Nanobody variants against a DUF4280 domain-containing protein

A phenylalanine in a loop near the C terminus was the landmark of this site, an aromatic ring among mostly aliphatic and small polar neighbours. It belonged to the target, a DUF4280 domain-containing protein from Streptomycetaceae, and the binder was a 116-residue nanobody. Every structure and every binding outcome here came from computational prediction, and none was measured.

Target sequence: MPLVLAEGAIMQCSHGGQCKLAPGNTAVTVSGKGVLTIGAEAPFTFGSAAAPVPGMIAPCTAMTPGGTPQPCTTTPALPDGLATKLVVGGKPVLLATAHGATASGTGVGTWQITDPGQTFLEAI

Starting nanobody: QLQLVESGGGLVQAGGSMRLSCAASGSTSGYFRGWHRQAPGKQRELVAAIFGPVIIYDDSVKGRFTISRDNTKNTVYLQMNSLKVEDTAVYYCARMRLIMLEPDYWGQGTQVTVSS

Structure prediction before any mutation:
Amino acid sequence: MPLVLAEGAIMQCSHGGQCKLAPGNTAVTVSGKGVLTIGAEAPFTFGSAAAPVPGMIAPCTAMTPGGTPQPCTTTPALPDGLATKLVVGGKPVLLATAHGATASGTGVGTWQITDPGQTFLEAI
Amino acid sequence: QLQLVESGGGLVQAGGSMRLSCAASGSTSGYFRGWHRQAPGKQRELVAAIFGPVIIYDDSVKGRFTISRDNTKNTVYLQMNSLKVEDTAVYYCARMRLIMLEPDYWGQGTQVTVSS
């Protein structure tokens, strides 16, 4: 069973962007961190080196053909990254398997979870 | 056979605080521990639950109530702060299965009355 995402989970795009996801829903916490539900992952725009965003760990390097930074924007998680048995605040909980597409200056890319933010709670 | 024994409860003025305790006389390993409450004319509802690092609160008590556990005493506590008249109910401690938080053992209940 995959791990549930909690506040502080790290999302990464296919152009090296990394960011921490927040806020979690504190109706359910793991070690004091609220769980993440659908909507926390998208829509989200990664930052660039020139224009950082809150929670940025590493910049997205996507650019237009003209060389202007245009970092990835996420689309919603695909269904196999959502819990079917855990709903918080009326929204499915996100899982460590969450992934989806991005749009950027280079066209279509991908995003995925590299750190679920907690190591105890699993779900399907 | 598991017994759950609540203590605490009673009368308190609105805005006040109270702590409930629930001691277990048997194994609770692998189960949620927590509290439900039943107000007059209403159905019993989950208030709070704890299992390892996982804590669950009903939205109506989040930020005011704190659930905690002392494993050496096999006891679960519910610290209730900023109490409201709407918190008036019989509070039941419970052991609950991990799946669906289904209770399988209940305490006898303790009355909490919040006066204005």

Residues were numbered sequentially along each chain, without an antibody numbering scheme. In the starting model, the binder's CDR2 ran alongside target residues A27 to S31, a short strand and its flanking loop positions. Binder P53, I55 and Y57 formed backbone hydrogen bonds with target S31, T29 and A27, respectively. Binder F51, P53 and V54 gathered around the landmark, target F120, while binder I56 met target V28 and framework K62 rested against target A27. Each trial was built on, and compared with, the best design so far, called the template. All edits were in the binder.

Trial 1. Introduced into this binder, F51N was a neutral change for predicted binding. Both the phenylalanine and the smaller, polar asparagine lay against target F120, suggesting that this CDR2 contact did not require an aromatic ring. The template kept F51.

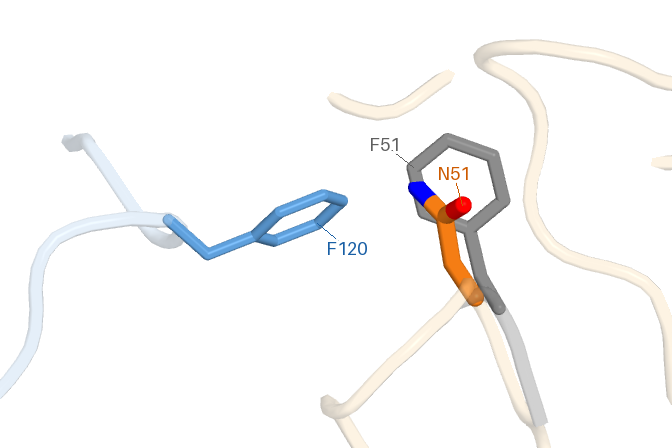
F51N beside target F120, with the old side chain in gray, the new one in orange and the target in blue. The close-ups each come from a single predicted structure, whose polar contacts are dashed; the description keeps to bonds found in a majority of the models.

Trial 2. The verdict on V54P was greatly reduced binding in the prediction. The CDR2 valine had nestled against target F120 and L121, whereas the proline variant could not be placed reliably. Proline restricts the backbone and may have distorted the stretch between hydrogen-bonded binder residues 53 and 55. The edit was dropped.

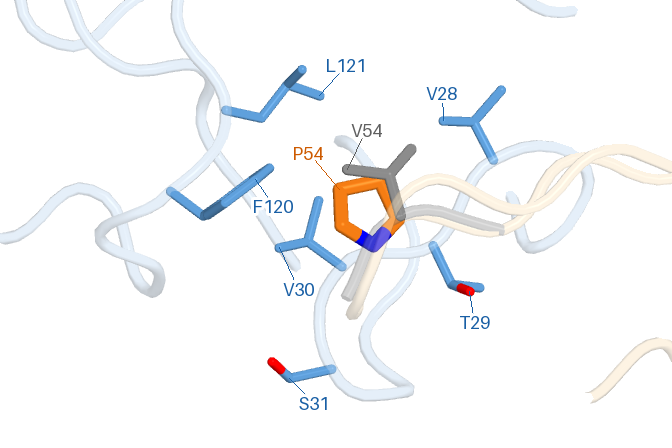
V54P laid onto the earlier design's pose, with target V28 to S31, F120 and L121.

Trial 3. Y57V was annotated as affinity-enhancing in the model. This CDR2 position made the same backbone hydrogen bond to target A27 before and after, so the contacts did not explain the gain. Valine's preference for an extended backbone may have suited the pairing. The variant became the template.

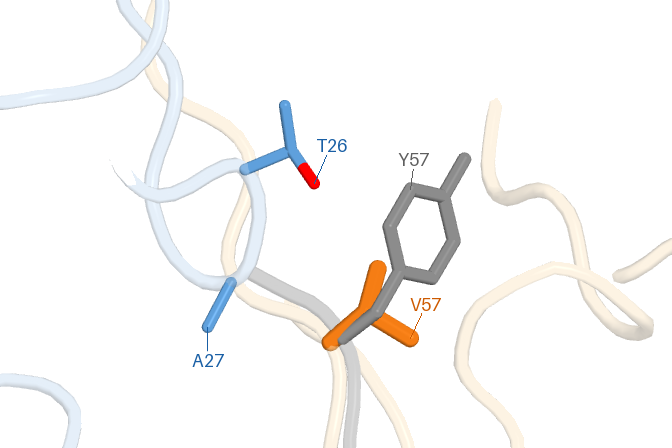
Y57V with target T26 and A27.

Trial 4. When introduced into the template, I55M had no appreciable effect on predicted binding. Methionine preserved the backbone hydrogen bond from CDR2 to target T29. Because that bond used main-chain atoms, a flexible side chain of similar size could plausibly stand in for isoleucine. The template kept I55.

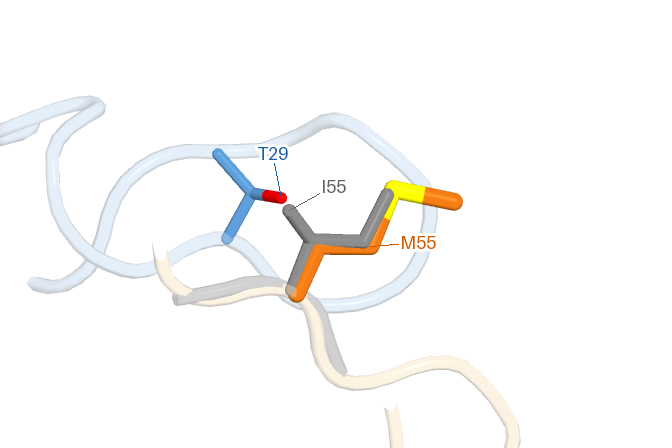
I55M with target T29.

Trial 5. Predicted binding by the I55Y variant trailed far behind that of the template. Isoleucine had supported the backbone bond to target T29, but with tyrosine no dependable arrangement of the complex emerged. Since methionine had been tolerated, the bulk and rigidity of the ring were possible causes. The edit was set aside.

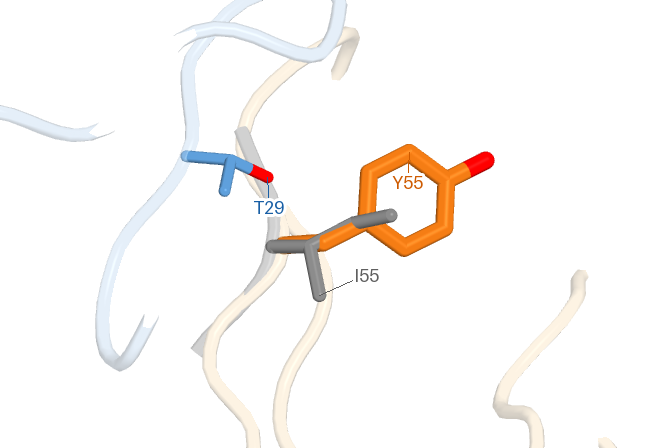
I55Y with target T29.

Trial 6. I56T was a large setback for computed binding. The CDR2 isoleucine had made a hydrophobic contact with target V28, and the threonine variant's position on the target was uncertain. Threonine is also beta-branched but carries a hydroxyl, probably a poor partner for a valine side chain. The template was unchanged.

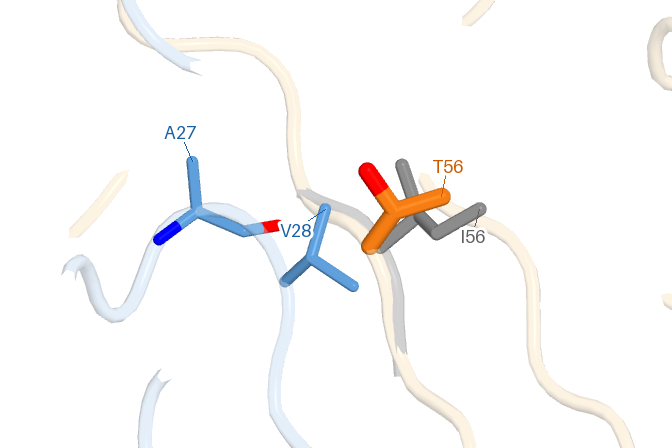
I56T laid onto the earlier design's pose, with target A27 and V28.

Trial 7. For P53V, the verdict was sharply reduced predicted binding. Proline had fitted against target V30, S31 and F120 while its backbone bonded to S31. With valine, the complex could not be modelled with confidence. Similar size and hydrophobicity were apparently insufficient, perhaps because the proline ring also set the shape of CDR2. P53 stayed.

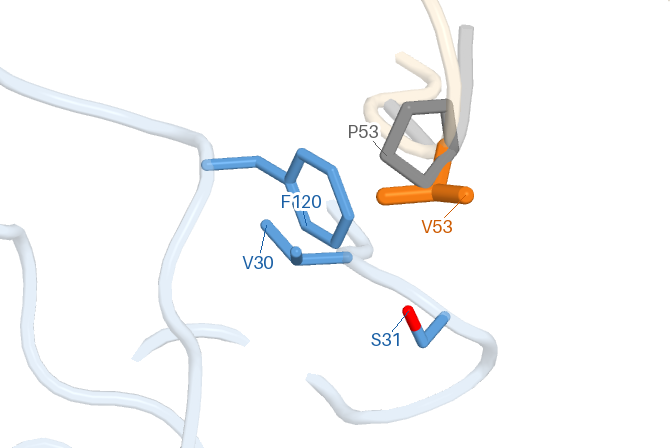
P53V with target V30, S31 and F120.

Trial 8. The paired edits P53Y and V54I were annotated as strongly affinity-reducing in the prediction. In the template, binder P53 contacted target V30, S31 and F120, and binder V54 contacted target V30, F120 and L121. Enlarging both left no trustworthy binding geometry. Crowding or loss of the proline's constraint could have been responsible, but this trial did not separate the edits. Neither was kept.

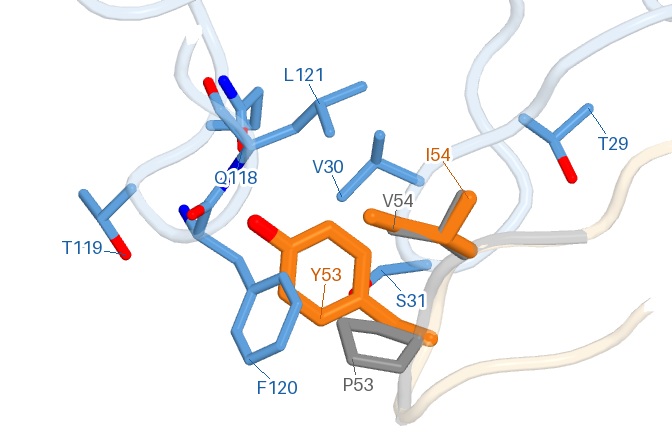
P53Y and V54I laid onto the earlier design's pose, with target T29 to S31 and Q118 to L121.

Trial 9. Introduced again, now alongside V57, F51N improved predicted binding to the target. Asparagine maintained the contact with target F120, and binder M100 in CDR3 gained one with target K85. The same edit had been neutral in the starting design, so its value seemed to depend on the background, possibly through a small shift in how the binder sat. The template now carried N51 and V57.

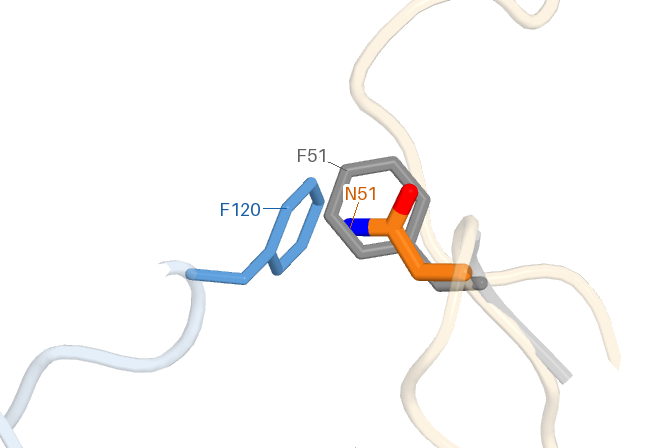
F51N with target F120.

Trial 10. Modelled binding by the I56L variant fell far short of the template's. Isoleucine had leaned on target V28, whereas the leucine variant found no reliable placement. The two residues match in size and are both hydrophobic, which pointed to shape: leucine branches one carbon farther from the backbone and may have fitted poorly beside the target strand. The edit was dropped.

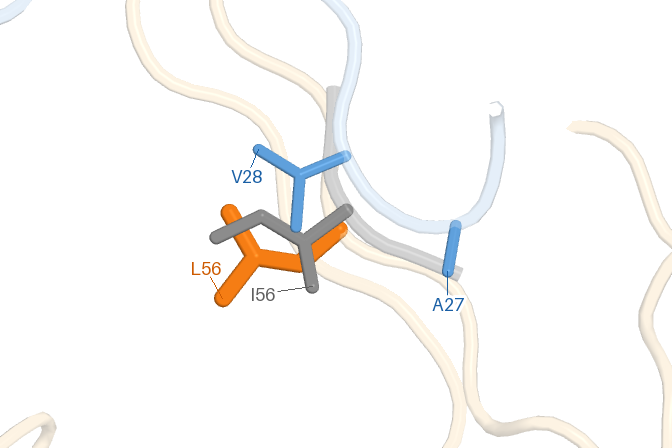
I56L with target A27 and V28.

Trial 11. Introduced into CDR3, I99A was a setback for predicted binding. Isoleucine had only grazed target L86, and alanine made a similarly faint contact with target K85. Such marginal contacts explained little, although the loss of hydrophobic surface near this target loop may have mattered. The template kept I99.

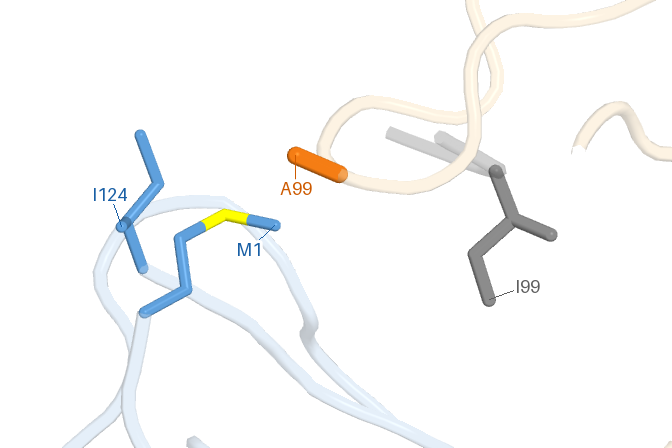
I99A, with the old binder laid onto the new pose and target M1 and I124 drawn.

Trial 12. The verdict on N51G was much weaker computed binding. Asparagine had sat against target F120, while glycine made no consistent contact with the target. Both phenylalanine and asparagine had reached that ring, so having a side chain here appeared to matter. Glycine may also have loosened CDR2. N51 was retained.

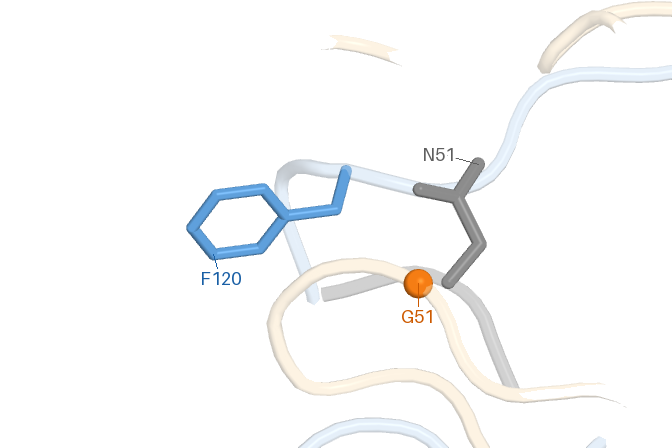
N51G with target F120.

Trial 13. The predicted annotation for I55P was strongly affinity-reducing. The isoleucine backbone had bonded to target T29, and the proline variant gave no credible model of the complex. Proline lacks an amide hydrogen and fits poorly within paired strands, so it probably disrupted the pairing that methionine had preserved. The template was unchanged.

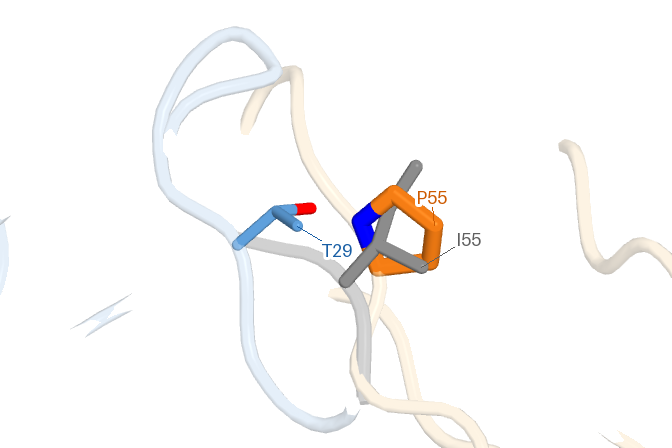
I55P laid onto the earlier design's pose, with target T29.

Trial 14. When introduced together, I56V and M96S improved modelled binding. Valine kept the contact with target V28 and, like isoleucine, was both nonpolar and beta-branched, a combination that threonine and leucine lacked. Binder position 96, in CDR3, had no persistent target contact as either methionine or serine. Elsewhere, binder I99 gained a contact with target V28, and binder M100 lost its contact with target K85. Neither edit could be credited alone, and both entered the template.

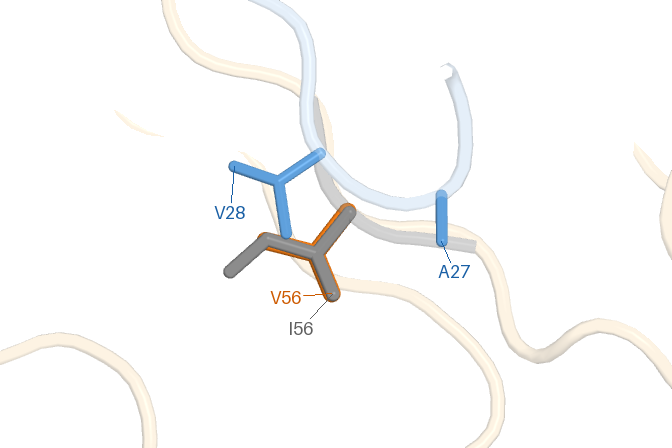
I56V with target A27 and V28.

Trial 15. Predicted binding by the variant carrying N51M and I99W lagged far behind that of the template. Methionine still reached target F120. Binder I99 had bridged target V28 and L86, but tryptophan retained only L86. The large indole may have been unable to fit against both, though a cost from replacing the asparagine could not be excluded. Both edits were discarded.

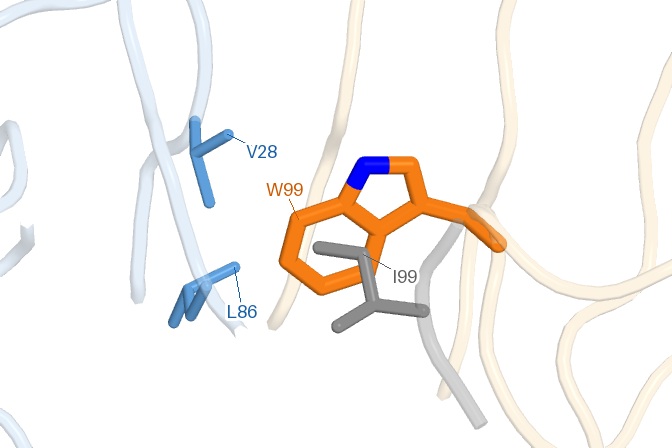
I99W, with the old binder laid onto the new pose and target V28 and L86 drawn.

Trial 16. P53W was a major setback for predicted binding. Proline had supplied contacts with target V30, S31 and F120 as well as the backbone bond to S31, and the tryptophan variant could not be positioned with any certainty. Since the much smaller valine had also fared badly, losing proline's shape seemed a likelier common cause than bulk alone. P53 remained.

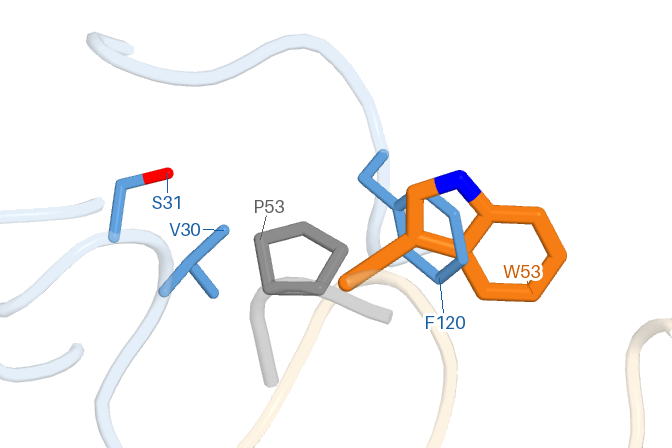
P53W laid onto the earlier design's pose, with target V30, S31 and F120.

Trial 17. The joint verdict on I99V and M100V was reduced binding in the model. Binder I99 had lain against target V28 and L86, and binder M100 against L86. Afterwards, V99 merely brushed target K85 and V100 had no stable partner. The shorter CDR3 side chains probably lacked the reach for this hydrophobic patch, although their separate effects were unresolved. Neither edit was kept.

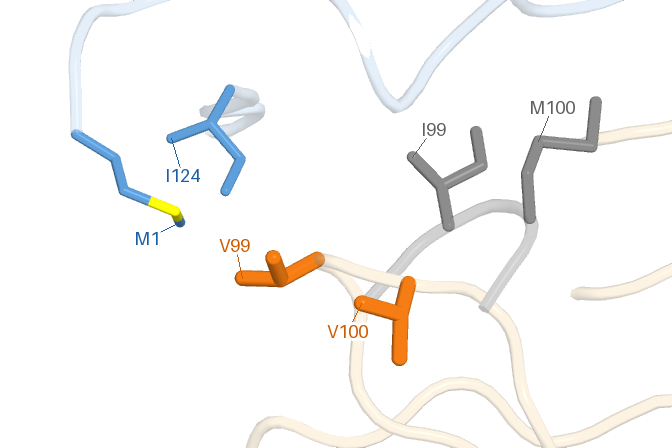
I99V and M100V, with the old binder laid onto the new pose and target M1 and I124 drawn.

Trial 18. On its own, V54I was annotated as affinity-reducing in the prediction. Isoleucine met target V30, F120 and L121 just as valine had, but binder N51 lost its contact with F120. The extra carbon may have nudged the neighbouring residues out of place. The penalty was milder than in trial 8, where P53Y accompanied this edit on an earlier template. V54 stayed.

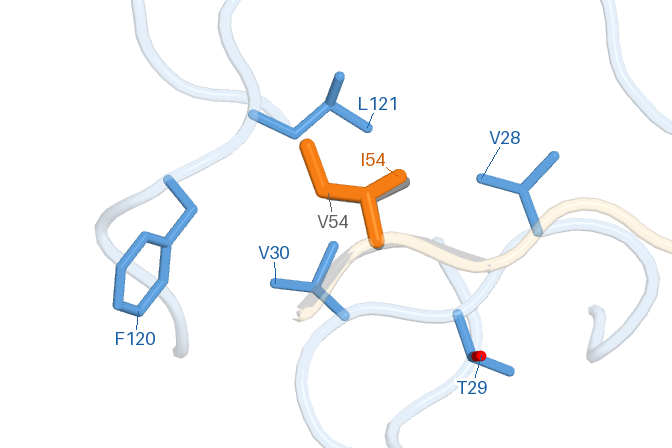
V54I with target V28 to V30, F120 and L121.

Trial 19. When introduced into the template, V56S impaired predicted binding. Valine's contact with target V28 gave way to glancing contacts with A27 and V28, and a new contact between binder L98 and target I124 apparently did not compensate. As with threonine, a polar side chain seemed ill suited to this position. The edit was not carried forward.

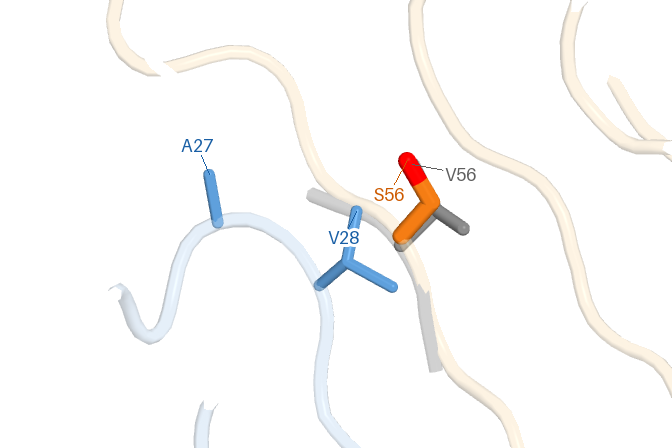
V56S with target A27 and V28.

The best design overall was the template from trial 14, carrying F51N, I56V, Y57V and M96S. Its predicted binding was far better than that of the starting nanobody, and its interface was modelled with confidence.

Final nanobody: QLQLVESGGGLVQAGGSMRLSCAASGSTSGYFRGWHRQAPGKQRELVAAINGPVIVVDDSVKGRFTISRDNTKNTVYLQMNSLKVEDTAVYYCARSRLIMLEPDYWGQGTQVTVSS

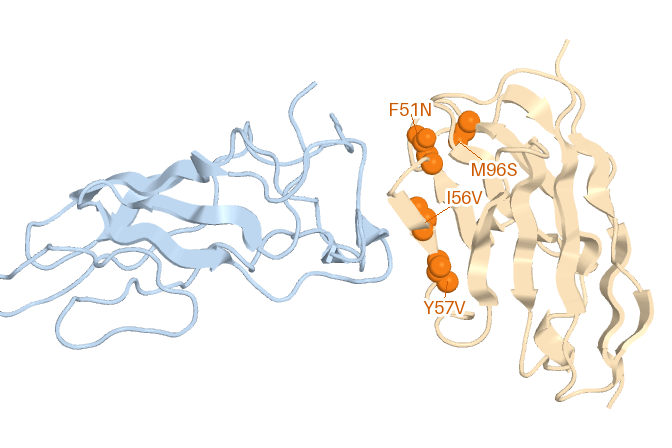
The whole final complex, with the target in pale blue, the binder in pale orange and the side chains that differ from the start as orange spheres.

Against this target, the predictions favored a CDR2 that paired its backbone with target S31, T29 and A27 through binder positions 53, 55 and 57. Proline was preferred at 53, isoleucine or methionine served at 55, and valine outperformed tyrosine at 57. Around target F120, they favored valine at binder position 54 and a side chain that reached the ring at 51, where asparagine did best. Target V28 called for a nonpolar, beta-branched residue at binder position 56, either isoleucine or the valine that arrived together with M96S. In CDR3, the hydrophobic I99 and M100 covered target L86, with I99 also reaching V28. Framework K62 hydrogen-bonded to target T26 in the final model, though it was never varied.

The predictions disfavored replacing binder P53, and likewise proline at 54 or 55, isoleucine at 54, tyrosine at 55, glycine at 51, and leucine or a hydroxyl-bearing residue at 56. Alanine at 99 also cost predicted binding, as did the paired edits that put tryptophan there or shortened both 99 and 100. Overall, the models preferred undisturbed backbone pairing flanked by closely fitted aliphatic side chains.